A binder for this site on ATP synthase subunit delta from Planctomycetota faced a mixed surface, mostly helical, on which leucine, methionine and phenylalanine side chains lay alongside acidic and basic ones. The chemical problem was to cover the nonpolar groups without stranding the polar ones. All structures and binding outcomes were computed, and none was measured.

Target sequence: MATEYDITSAAAAVYAESLLELAREAGKADEIADELSQLLALGKSHPTFAAMMHSAALDDDARRGILQRMFAGRVNPLVLNLMLVLNDRQRSHIFRQVCAAYQRKLDESAGRTAVYVSTAVALDDAARSRVRDEVRRLTGLDSRFEERIDPSILGGLIVQAGDRLYDYSVRRRLHDLQHRLHETMKESLVGGVSKFVTQG

Starting nanobody (VHH) sequence: EVQLVESGGGLVQAGGSLRLSCAASGFISSNSLTTWYRQAPGKEREWVAAIFGDGVPFYADSVKGRFTISRDNSKNTVYLQMNSLKPEDTAVYYCNVLVFRGRIGPDDYWGQGTQVTVSS

This is the structural model for those sequences.
């Protein structure tokens, strides 16, 4: 076997499992998941944090001090301790993988499934609740939403739950109508006979 | 509420110096991160130097030893001293400030940018 395990992936799983155990003992598993998600979003929008975690120009003692000053009292102590432990072990580069593994383990233990929802405009709370109820009816699982705004769908929504994709967008309906009109015109030109459409 | 105004850009010959300023119109606490970014034509925006509210500086490798970031809390201003300028330093330079206020999602402020052009 060329690669039986990814050392980075294996290390991330160990940190995530340990964090989840401690988070559950504190009754803070979901709060910690939210904080990890926000830190990832911050790194995405501000590359300085990603560079800080990987830069050889910033030594581990300086990085430790910065992390403490910026986040002490602002995140759960377990989240801050995770960042400090990764820093001290020179594993700051696996932070994203640890966060992903933590969320996956938390979802599995809670019987949840990730649901990706794309809409032309943001869902309000009532619409969000209706989608959640429908996913529960279809899958038997509670859902964790990942929402995305995609104006190109023109209206309606696209929902992905596991391997299933439900495309109820206006874009899809217009595409299907255009395709049906095109095929009907080709049949009329070729055959010269428009046959009965069975109603019923 | 913070408004940022950059200044100090201009045209300079290679080997010369410029000092950029980022003046803030509101309170910037010690729990803040000020970053200078730059964007050259046809390139992605990249960070250059950053300074934490307590004065600890941080530099990208490309400018280390040539640029110095500093802050003056009495004037609510962050400076970028750029020495030994090269034509590849030509870019629009932007000031960004993140202010942490008891939550992870900090307030995010950007200036309008100042042009730096280094001629050979």
């Amino acid at each position: 076997m060329a690669t039986e395990y990814d050392i980075t992936s294996a290390a991330a799983a160990v940190y995530a499992e340990s964090l989840l155990e401690l988070a559950r003992e504190a009754g803070k598993a979901d709060e910690i998941a939210d904080e990890l998600s926000q830190l990832l979003a911050l790194g995405k929008s501000h590359p300085t944090f990603a560079a800080m975690m990987h830069s050889a120009a910033l030594d581990d003692d300086a990085r430790r001090g910065i992390l403490q000053r910026m986040f002490a009292g602002r995140v759960n102590p377990l989240v801050l301790n995770l960042m400090l432990v990764l820093n001290d072990r020179q594993r700051s580069h696996i932070f994203r993988q640890v966060c992903a593994a933590y969320q996956r383990k938390l979802d599995e233990s809670a019987g949840r499934t990730a649901v990706y929802v794309s809409t032309a405009v943001a869902l309000d709370d009532a619409a969000r609740s209706r989608v959640r109820d429908e996913v529960r009816r279809l899958t038997g699982l509670d859902s964790r939403f990942e929402e995305r705004i995609d104006p190109s769908i023109l209206g309606g929504l696209i929902v992905q739950a596991g391997d299933r994709l439900y495309d109820y967008s206006v874009r899809r309906r217009l595409h299907d109508l255009q395709h049906r009109l095109h095929e009907t015109m080709k049949e009329s030109l070729v055959g010269g006979v428009s046959k009965f459409v069975t109603q019923g | 509420e913070v408004q940022l105004v950059e200044s100090g850009g201009g045209l300079v010959q290679a080997g010369g110096s410029l000092r950029l300023s980022c003046a803030a119109s509101g309170f910037i606490s010690s729990n803040s991160l000020t970053t200078w970014y730059r964007q050259a034509p046809g390139k992605e925006r990249e960070w250059v130097a950053a300074i934490f509210g307590d004065g600890v500086p941080f530099y990208a490798d490309s400018v280390k030893g040539r640029f110095t970031i500093s802050r003056d809390n009495s004037k609510n201003t962050v400076y970028l001293q750029m020495n030994s300028l090269k034509p590849e330093d030509t870019a629009v330079y932007y000031c960004n400030v993140l202010v942490f206020r008891g939550r992870i999602g900090p307030d995010d402020y950007w200036g309008q940018g100042t042009q730096v052009t280094v001629s050979s």

Residues were numbered sequentially along each chain rather than by an antibody convention, and every substitution was in the nanobody.

The CDR1 substitution p.Leu33Phe was evaluated first, and the predicted effect on binding was favorable. Leu33 had rested against target Phe49, whereas the larger ring reached target Thr48, Met52 and Met70, plausibly covering more nonpolar surface. Binder Thr35 gained a hydrogen bond to target Thr48, although binder Asp54 lost its salt bridge to target Arg69. This variant became the parent sequence.

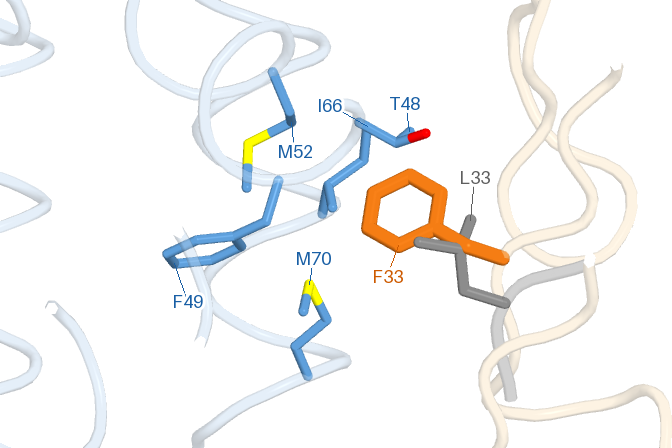
Substitution p.Leu33Phe near target Thr48, Met52 and Met70, with the old side chain gray, the new one orange and target residues blue. The close-ups each come from a single predicted structure, whose polar contacts are dashed; a bond that most other predictions lack is treated as absent in the text.

Versus the parent sequence, p.Asp54Asn with p.Arg103Leu and p.Asp108Tyr was predicted to bind far worse. No reliable pose emerged. In CDR3, Asp108 had hydrogen-bonded to target His46, an interaction that bulky tyrosine might not reproduce. Asp54 and Arg103 had only grazed target Arg69 and Arg74, respectively.

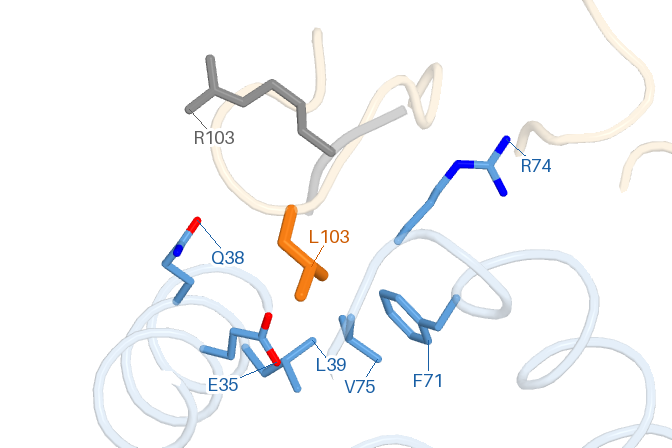
Substitution p.Arg103Leu, laid onto the parent pose, near target Glu35, Gln38 and Arg74.

For p.Ser30Gly, p.Phe33Val and p.Leu98Ala together, the computed effect was favorable. Val33 gave up the ring's contacts, Ala98 retained only a trace of the packing on target His46, and Gly30 brushed target Arg69. Meanwhile, binder Trp47, Ala50 and Phe52 gained contacts with target Pro47, Thr48 and Met52, respectively. Smaller side chains may have let these neighbors settle closer. All three substitutions were carried forward.

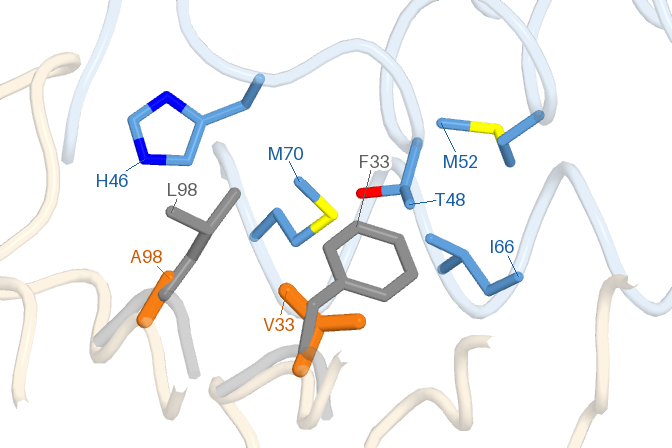
Substitutions p.Phe33Val and p.Leu98Ala near target His46, Thr48, Met52 and Met70.

The next variant carried p.Gly30Ser, p.Ala98Leu and p.Pro106Leu, and was modelled as a looser binder than the parent sequence. Leu106 kept proline's contacts with target Leu42 and His46 and added a backbone hydrogen bond to His46. However, Leu98 only skimmed target Met70, Ser30 made no lasting contact, and the pose shifted. Binder Thr35 and Trp47 lost their packing in the target's Pro47–Thr48 segment, which perhaps outweighed the gains.

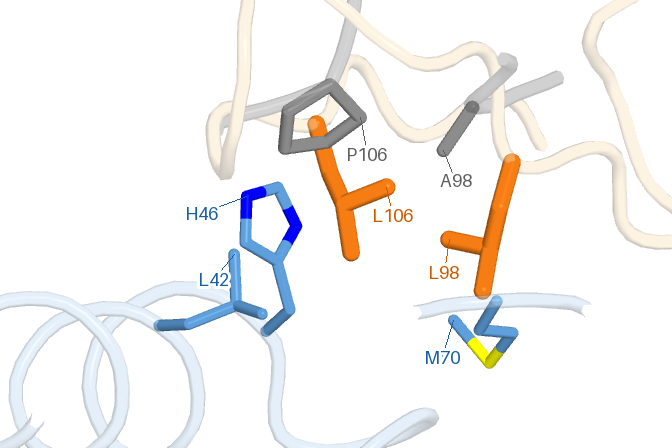
Substitutions p.Pro106Leu and p.Ala98Leu near target Leu42, His46 and Met70.

When p.Phe52Asp, p.Arg103Glu and p.Ile104Pro were compared with the parent sequence, the parent held a large predicted advantage. The variant could not be docked with confidence. Phe52 in CDR2 had covered target Met52, Ile66 and Met70, a nonpolar patch ill suited to a carboxylate. Proline may also have disturbed CDR3, where Ile104 had lain against target Glu35, Gln38, Leu39 and Val75.

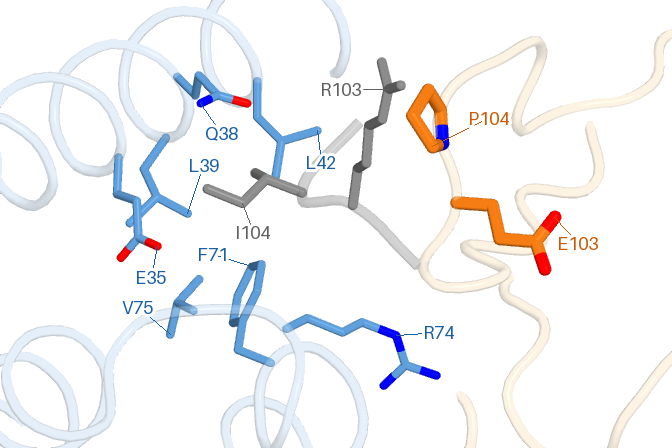
Substitutions p.Ile104Pro and p.Arg103Glu, laid onto the parent pose, near target Glu35, Leu39 and Val75.

With p.Asp54Pro, p.Val56Leu and p.Ile104Leu, the binder was expected to hold the target far more loosely. Again, no dependable pose was found. Proline removed the charge that paired Asp54 with target Arg69 in this parent. The leucines preserved hydrophobicity but changed the branching of Val56, beside target Ile66, and of Ile104, so shape may also have mattered.

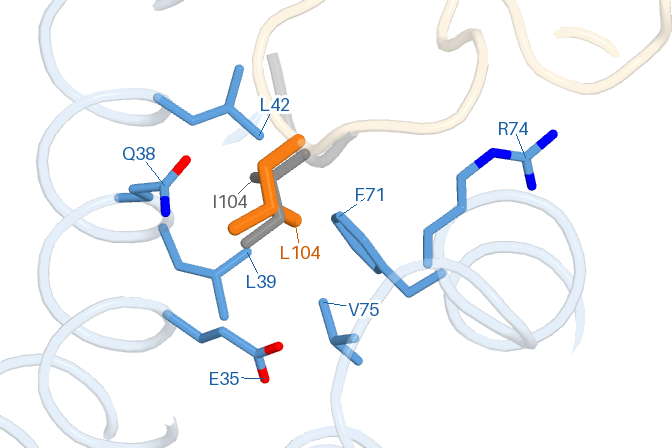
Substitution p.Ile104Leu near target Gln38, Leu39 and Val75.

The substitution p.Ala98Leu was then evaluated alone, and the prediction was strongly unfavorable. Leucine made only glancing contact with target His46 and Met70, while binder Thr35 and Trp47 again lost packing at target Pro47 and Thr48. In this Val33 background, the added bulk apparently unseated neighboring contacts and offered little in return.

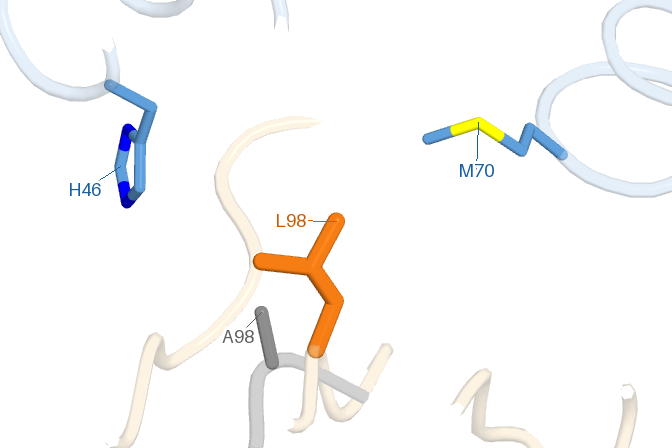
Substitution p.Ala98Leu near target His46 and Met70.

Relative to the parent sequence, p.Ala50Ser with p.Gly102Leu and p.Pro106Leu was computed to bind far worse. Ser50 lost alanine's contact with target Thr48. Leu102, like glycine, hardly reached target Arg74, and Leu106 contacted the same residues as proline. The pose moved, and the same Thr35 and Trp47 packing disappeared, suggesting that this part of the interface was easily disturbed.

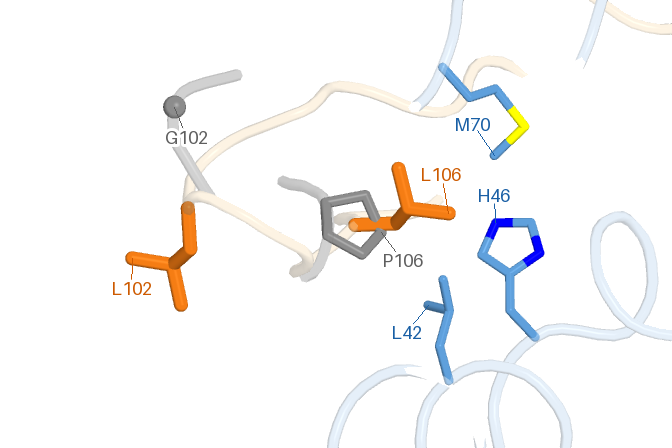
Substitutions p.Pro106Leu and p.Gly102Leu, shown with target Leu42, His46 and Met70.

For p.Phe52Tyr, p.Phe58Met and p.Phe100Asp, the modelled effect was strongly unfavorable. The pose was unresolved. All three phenylalanines had covered nonpolar target surface: Phe52 at Met52, Ile66 and Met70, Phe58 around Ala51, Met52 and Leu58, and Phe100 at Leu42 and Met70. An added hydroxyl, a lost ring or a buried charge could each have been costly.

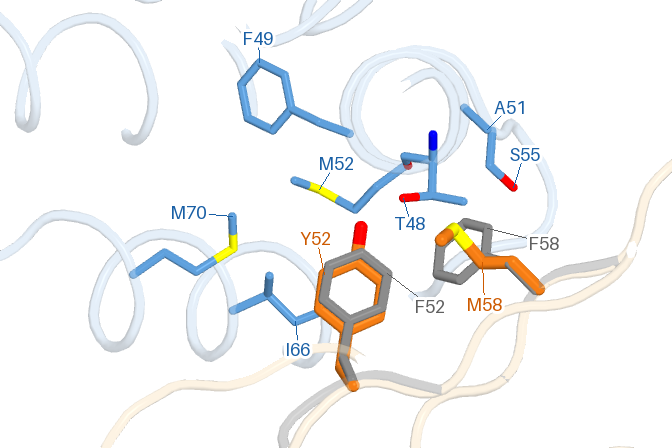
Substitutions p.Phe52Tyr and p.Phe58Met, laid onto the parent pose, near target Ala51, Met52, Ile66 and Met70.

A variant combining p.Gly30Lys, p.Ala50Pro and p.Phe52Thr was predicted to be a much looser binder than the parent sequence. It yielded no trustworthy pose. Threonine was probably too small to span Phe52's patch, proline may have distorted the backbone beside target Thr48, and lysine introduced a like charge near target Arg69.

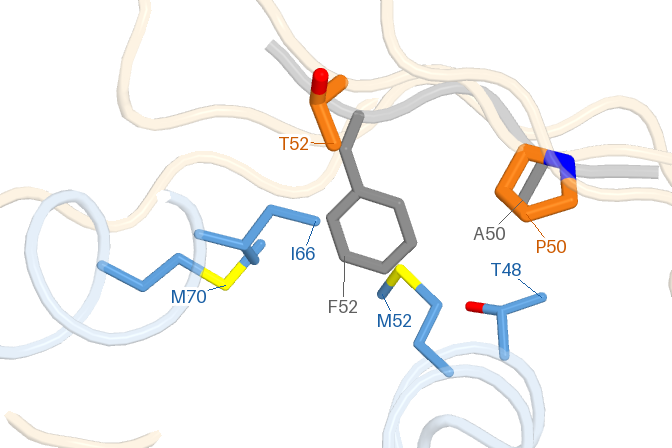
Substitutions p.Phe52Thr and p.Ala50Pro near target Thr48, Met52, Ile66 and Met70.

Between the parent sequence and the variant with p.Gly30Asn, p.Arg101Lys and p.Asp108Thr, the computed advantage lay with the parent. Thr108 still touched target His46 but lacked aspartate's hydrogen bond, while Asn30 and Lys101 lost already marginal contacts. Binder Phe100 also lost a backbone hydrogen bond to target Arg74, so weaker polar anchoring was a plausible cause.

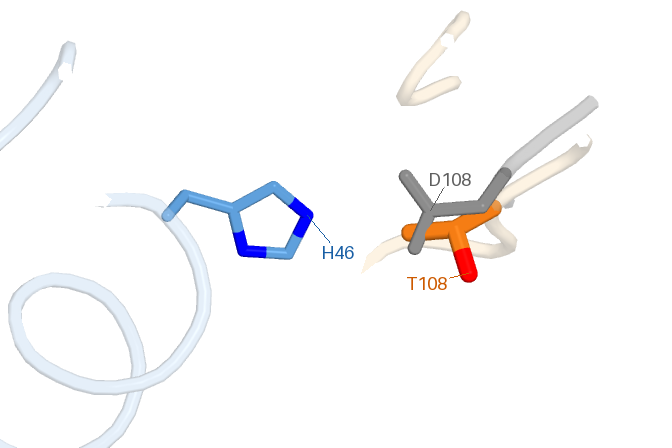
Substitution p.Asp108Thr beside target His46.

With p.Gly102Asp, p.Arg103Tyr and p.Ile104Asp in CDR3, predicted binding was far weaker. No pose could be assigned reliably. Gly102 and Arg103 had scarcely met target Arg74, but Asp104 put a negative charge where isoleucine had faced the target's nonpolar Leu39 and Val75 and acidic Glu35, a likely mismatch.

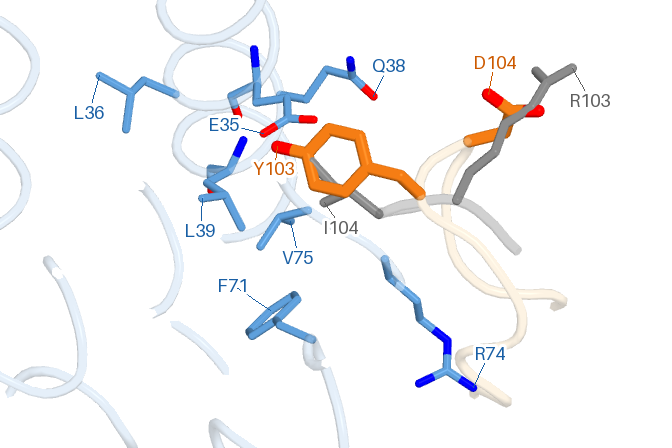
Substitutions p.Ile104Asp and p.Arg103Tyr, laid onto the parent pose, near target Glu35, Leu39 and Val75.

The combination of p.Val33Phe, p.Ala98Leu and p.Pro106Leu was evaluated, and the computed call was favorable. Unlike valine, Phe33 engaged target Thr48, Met52, Ile66 and Met70. Leu98 now packed against target His46, and Leu106 added target Phe49 and a backbone hydrogen bond to His46. Binder Thr35 regained its hydrogen bond to target Thr48, while the Asp54 salt bridge was lost. Both leucines had fared poorly in variants containing Val33, so their value appeared to depend on context, possibly on the ring at position 33. This became the parent sequence.

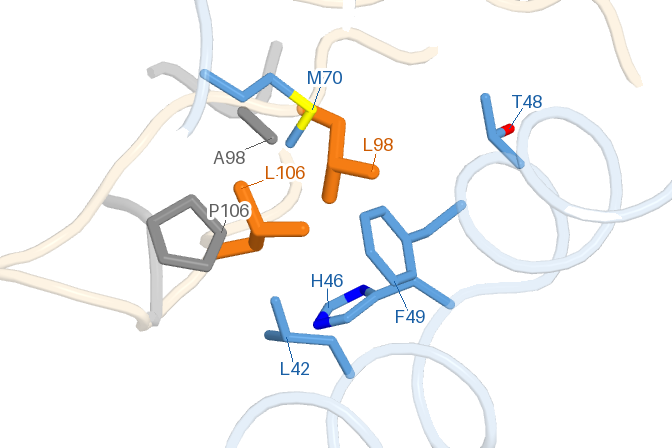
Substitutions p.Pro106Leu and p.Ala98Leu near target Leu42, His46 and Phe49.

Against that parent, p.Ala50Gly with p.Val56Ile and p.Leu106Arg was predicted to bind better. Arg106 kept contact with target Leu42 and exchanged the His46 and Phe49 interactions for a hydrogen bond to target Ser45, as suited a long chain with a polar tip. Ile56 lay against target Ala62 and reached Ile66 in place of Leu58. Gly50, like alanine, only grazed target Thr48. The pose shifted, bringing binder Asn31 onto target Met70 and Arg74. All three substitutions were retained, their separate contributions unknown.

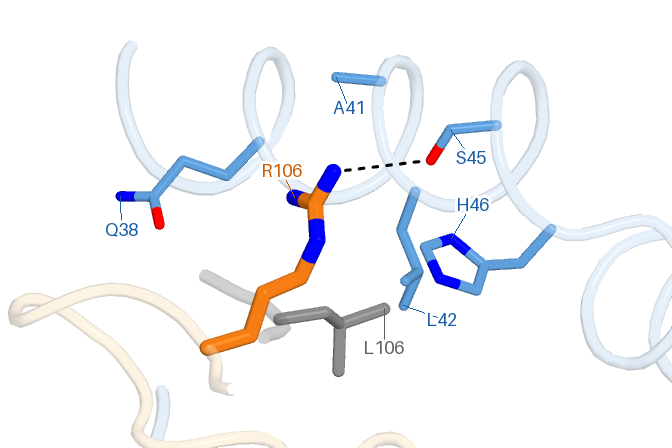
Substitution p.Leu106Arg, with the old binder laid onto the new pose, near target Leu42, Ser45 and His46.

For p.Asn31Gln, p.Ser32Arg and p.Phe52Thr, the expected effect was strongly unfavorable. Phe52 had spanned target Thr48, Phe49, Met52, Ile66 and Met70, whereas threonine just brushed Ile66, probably the main loss. Gln31 traded target Arg74 for Arg69, and Arg32 found no stable partner.

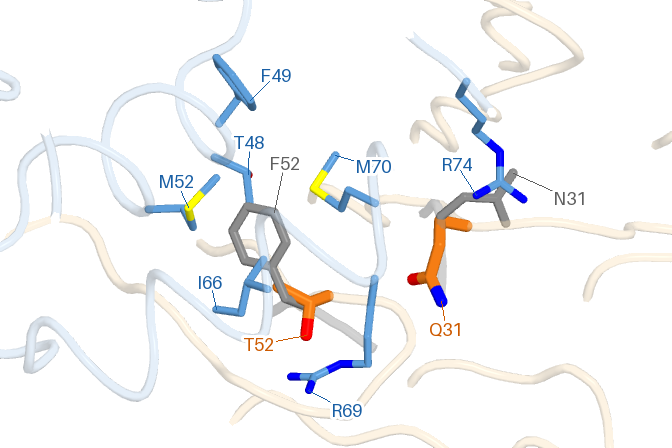
Substitutions p.Asn31Gln and p.Phe52Thr near target Met52, Ile66, Arg69 and Met70.

The variant bearing p.Asn31Ile, p.Phe33Tyr and p.Leu98Ser was modelled as a far looser binder than the parent sequence. Tyr33 kept target Thr48 and Met70 but lost His46 and Phe49. Ser98 surrendered leucine's packing on target Leu42 and His46, and Ile31 made only faint contacts. Binder Arg106 also lost its hydrogen bond to target Ser45. Together, the substitutions appeared to thin the packing around target His46.

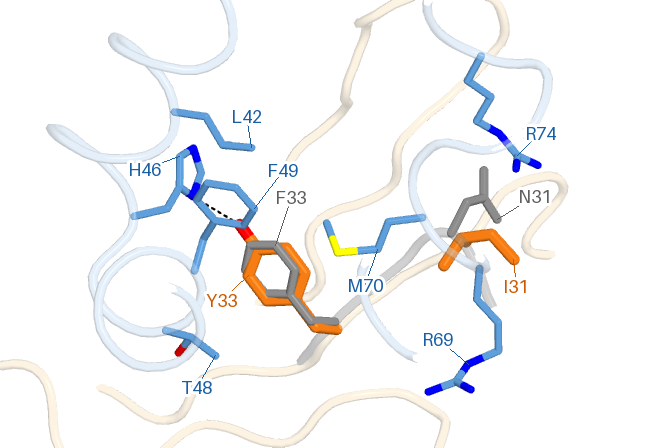
Substitutions p.Phe33Tyr and p.Asn31Ile near target His46, Phe49, Met70 and Arg74.

The best design differed from the start by p.Ser30Gly, p.Leu33Phe, p.Ala50Gly, p.Val56Ile and p.Pro106Arg. It was predicted to bind far better, with a confidently modelled interface.

Final sequence: EVQLVESGGGLVQAGGSLRLSCAASGFISGNSFTTWYRQAPGKEREWVAGIFGDGIPFYADSVKGRFTISRDNSKNTVYLQMNSLKPEDTAVYYCNVLVFRGRIGRDDYWGQGTQVTVSS

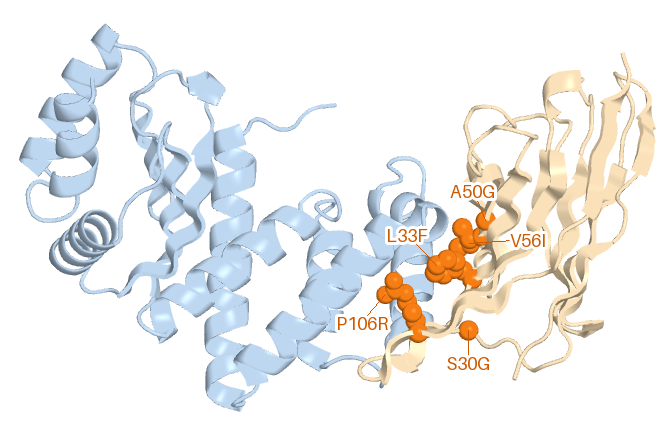
The final complex, with the target pale blue, the binder pale orange and side chains that differ from the start as orange spheres.

Overall, the predictions favored an aromatic center: binder Phe33 and Phe52 over target Thr48, Phe49 and Met70, Phe58 on target Ala51, Met52 and Leu58, and Phe100 against target Leu39, Phe71 and Val75. Aliphatic Ile56 and Leu98 flanked this center, the latter only faring well alongside Phe33. Framework Tyr37 and Trp47 covered target Pro47, and binder Thr35 and Trp47 hydrogen-bonded to target Thr48. Around the edge, the favored design paired Asp54 with target Arg69, Arg103 with target Glu31 and Glu35, Arg106 with target Ser45, and Asp108 with target His46.

The predictions argued against small or polar replacements for Phe52, loss of the Asp108 carboxylate, and changes that lifted the binder off target Pro47 and Thr48. Replacing Asp54 or Ile104 was also disfavored, although Ile104 was not among the final contacts. These cautions rested largely on combined substitutions, so the weight of any single position remained an inference.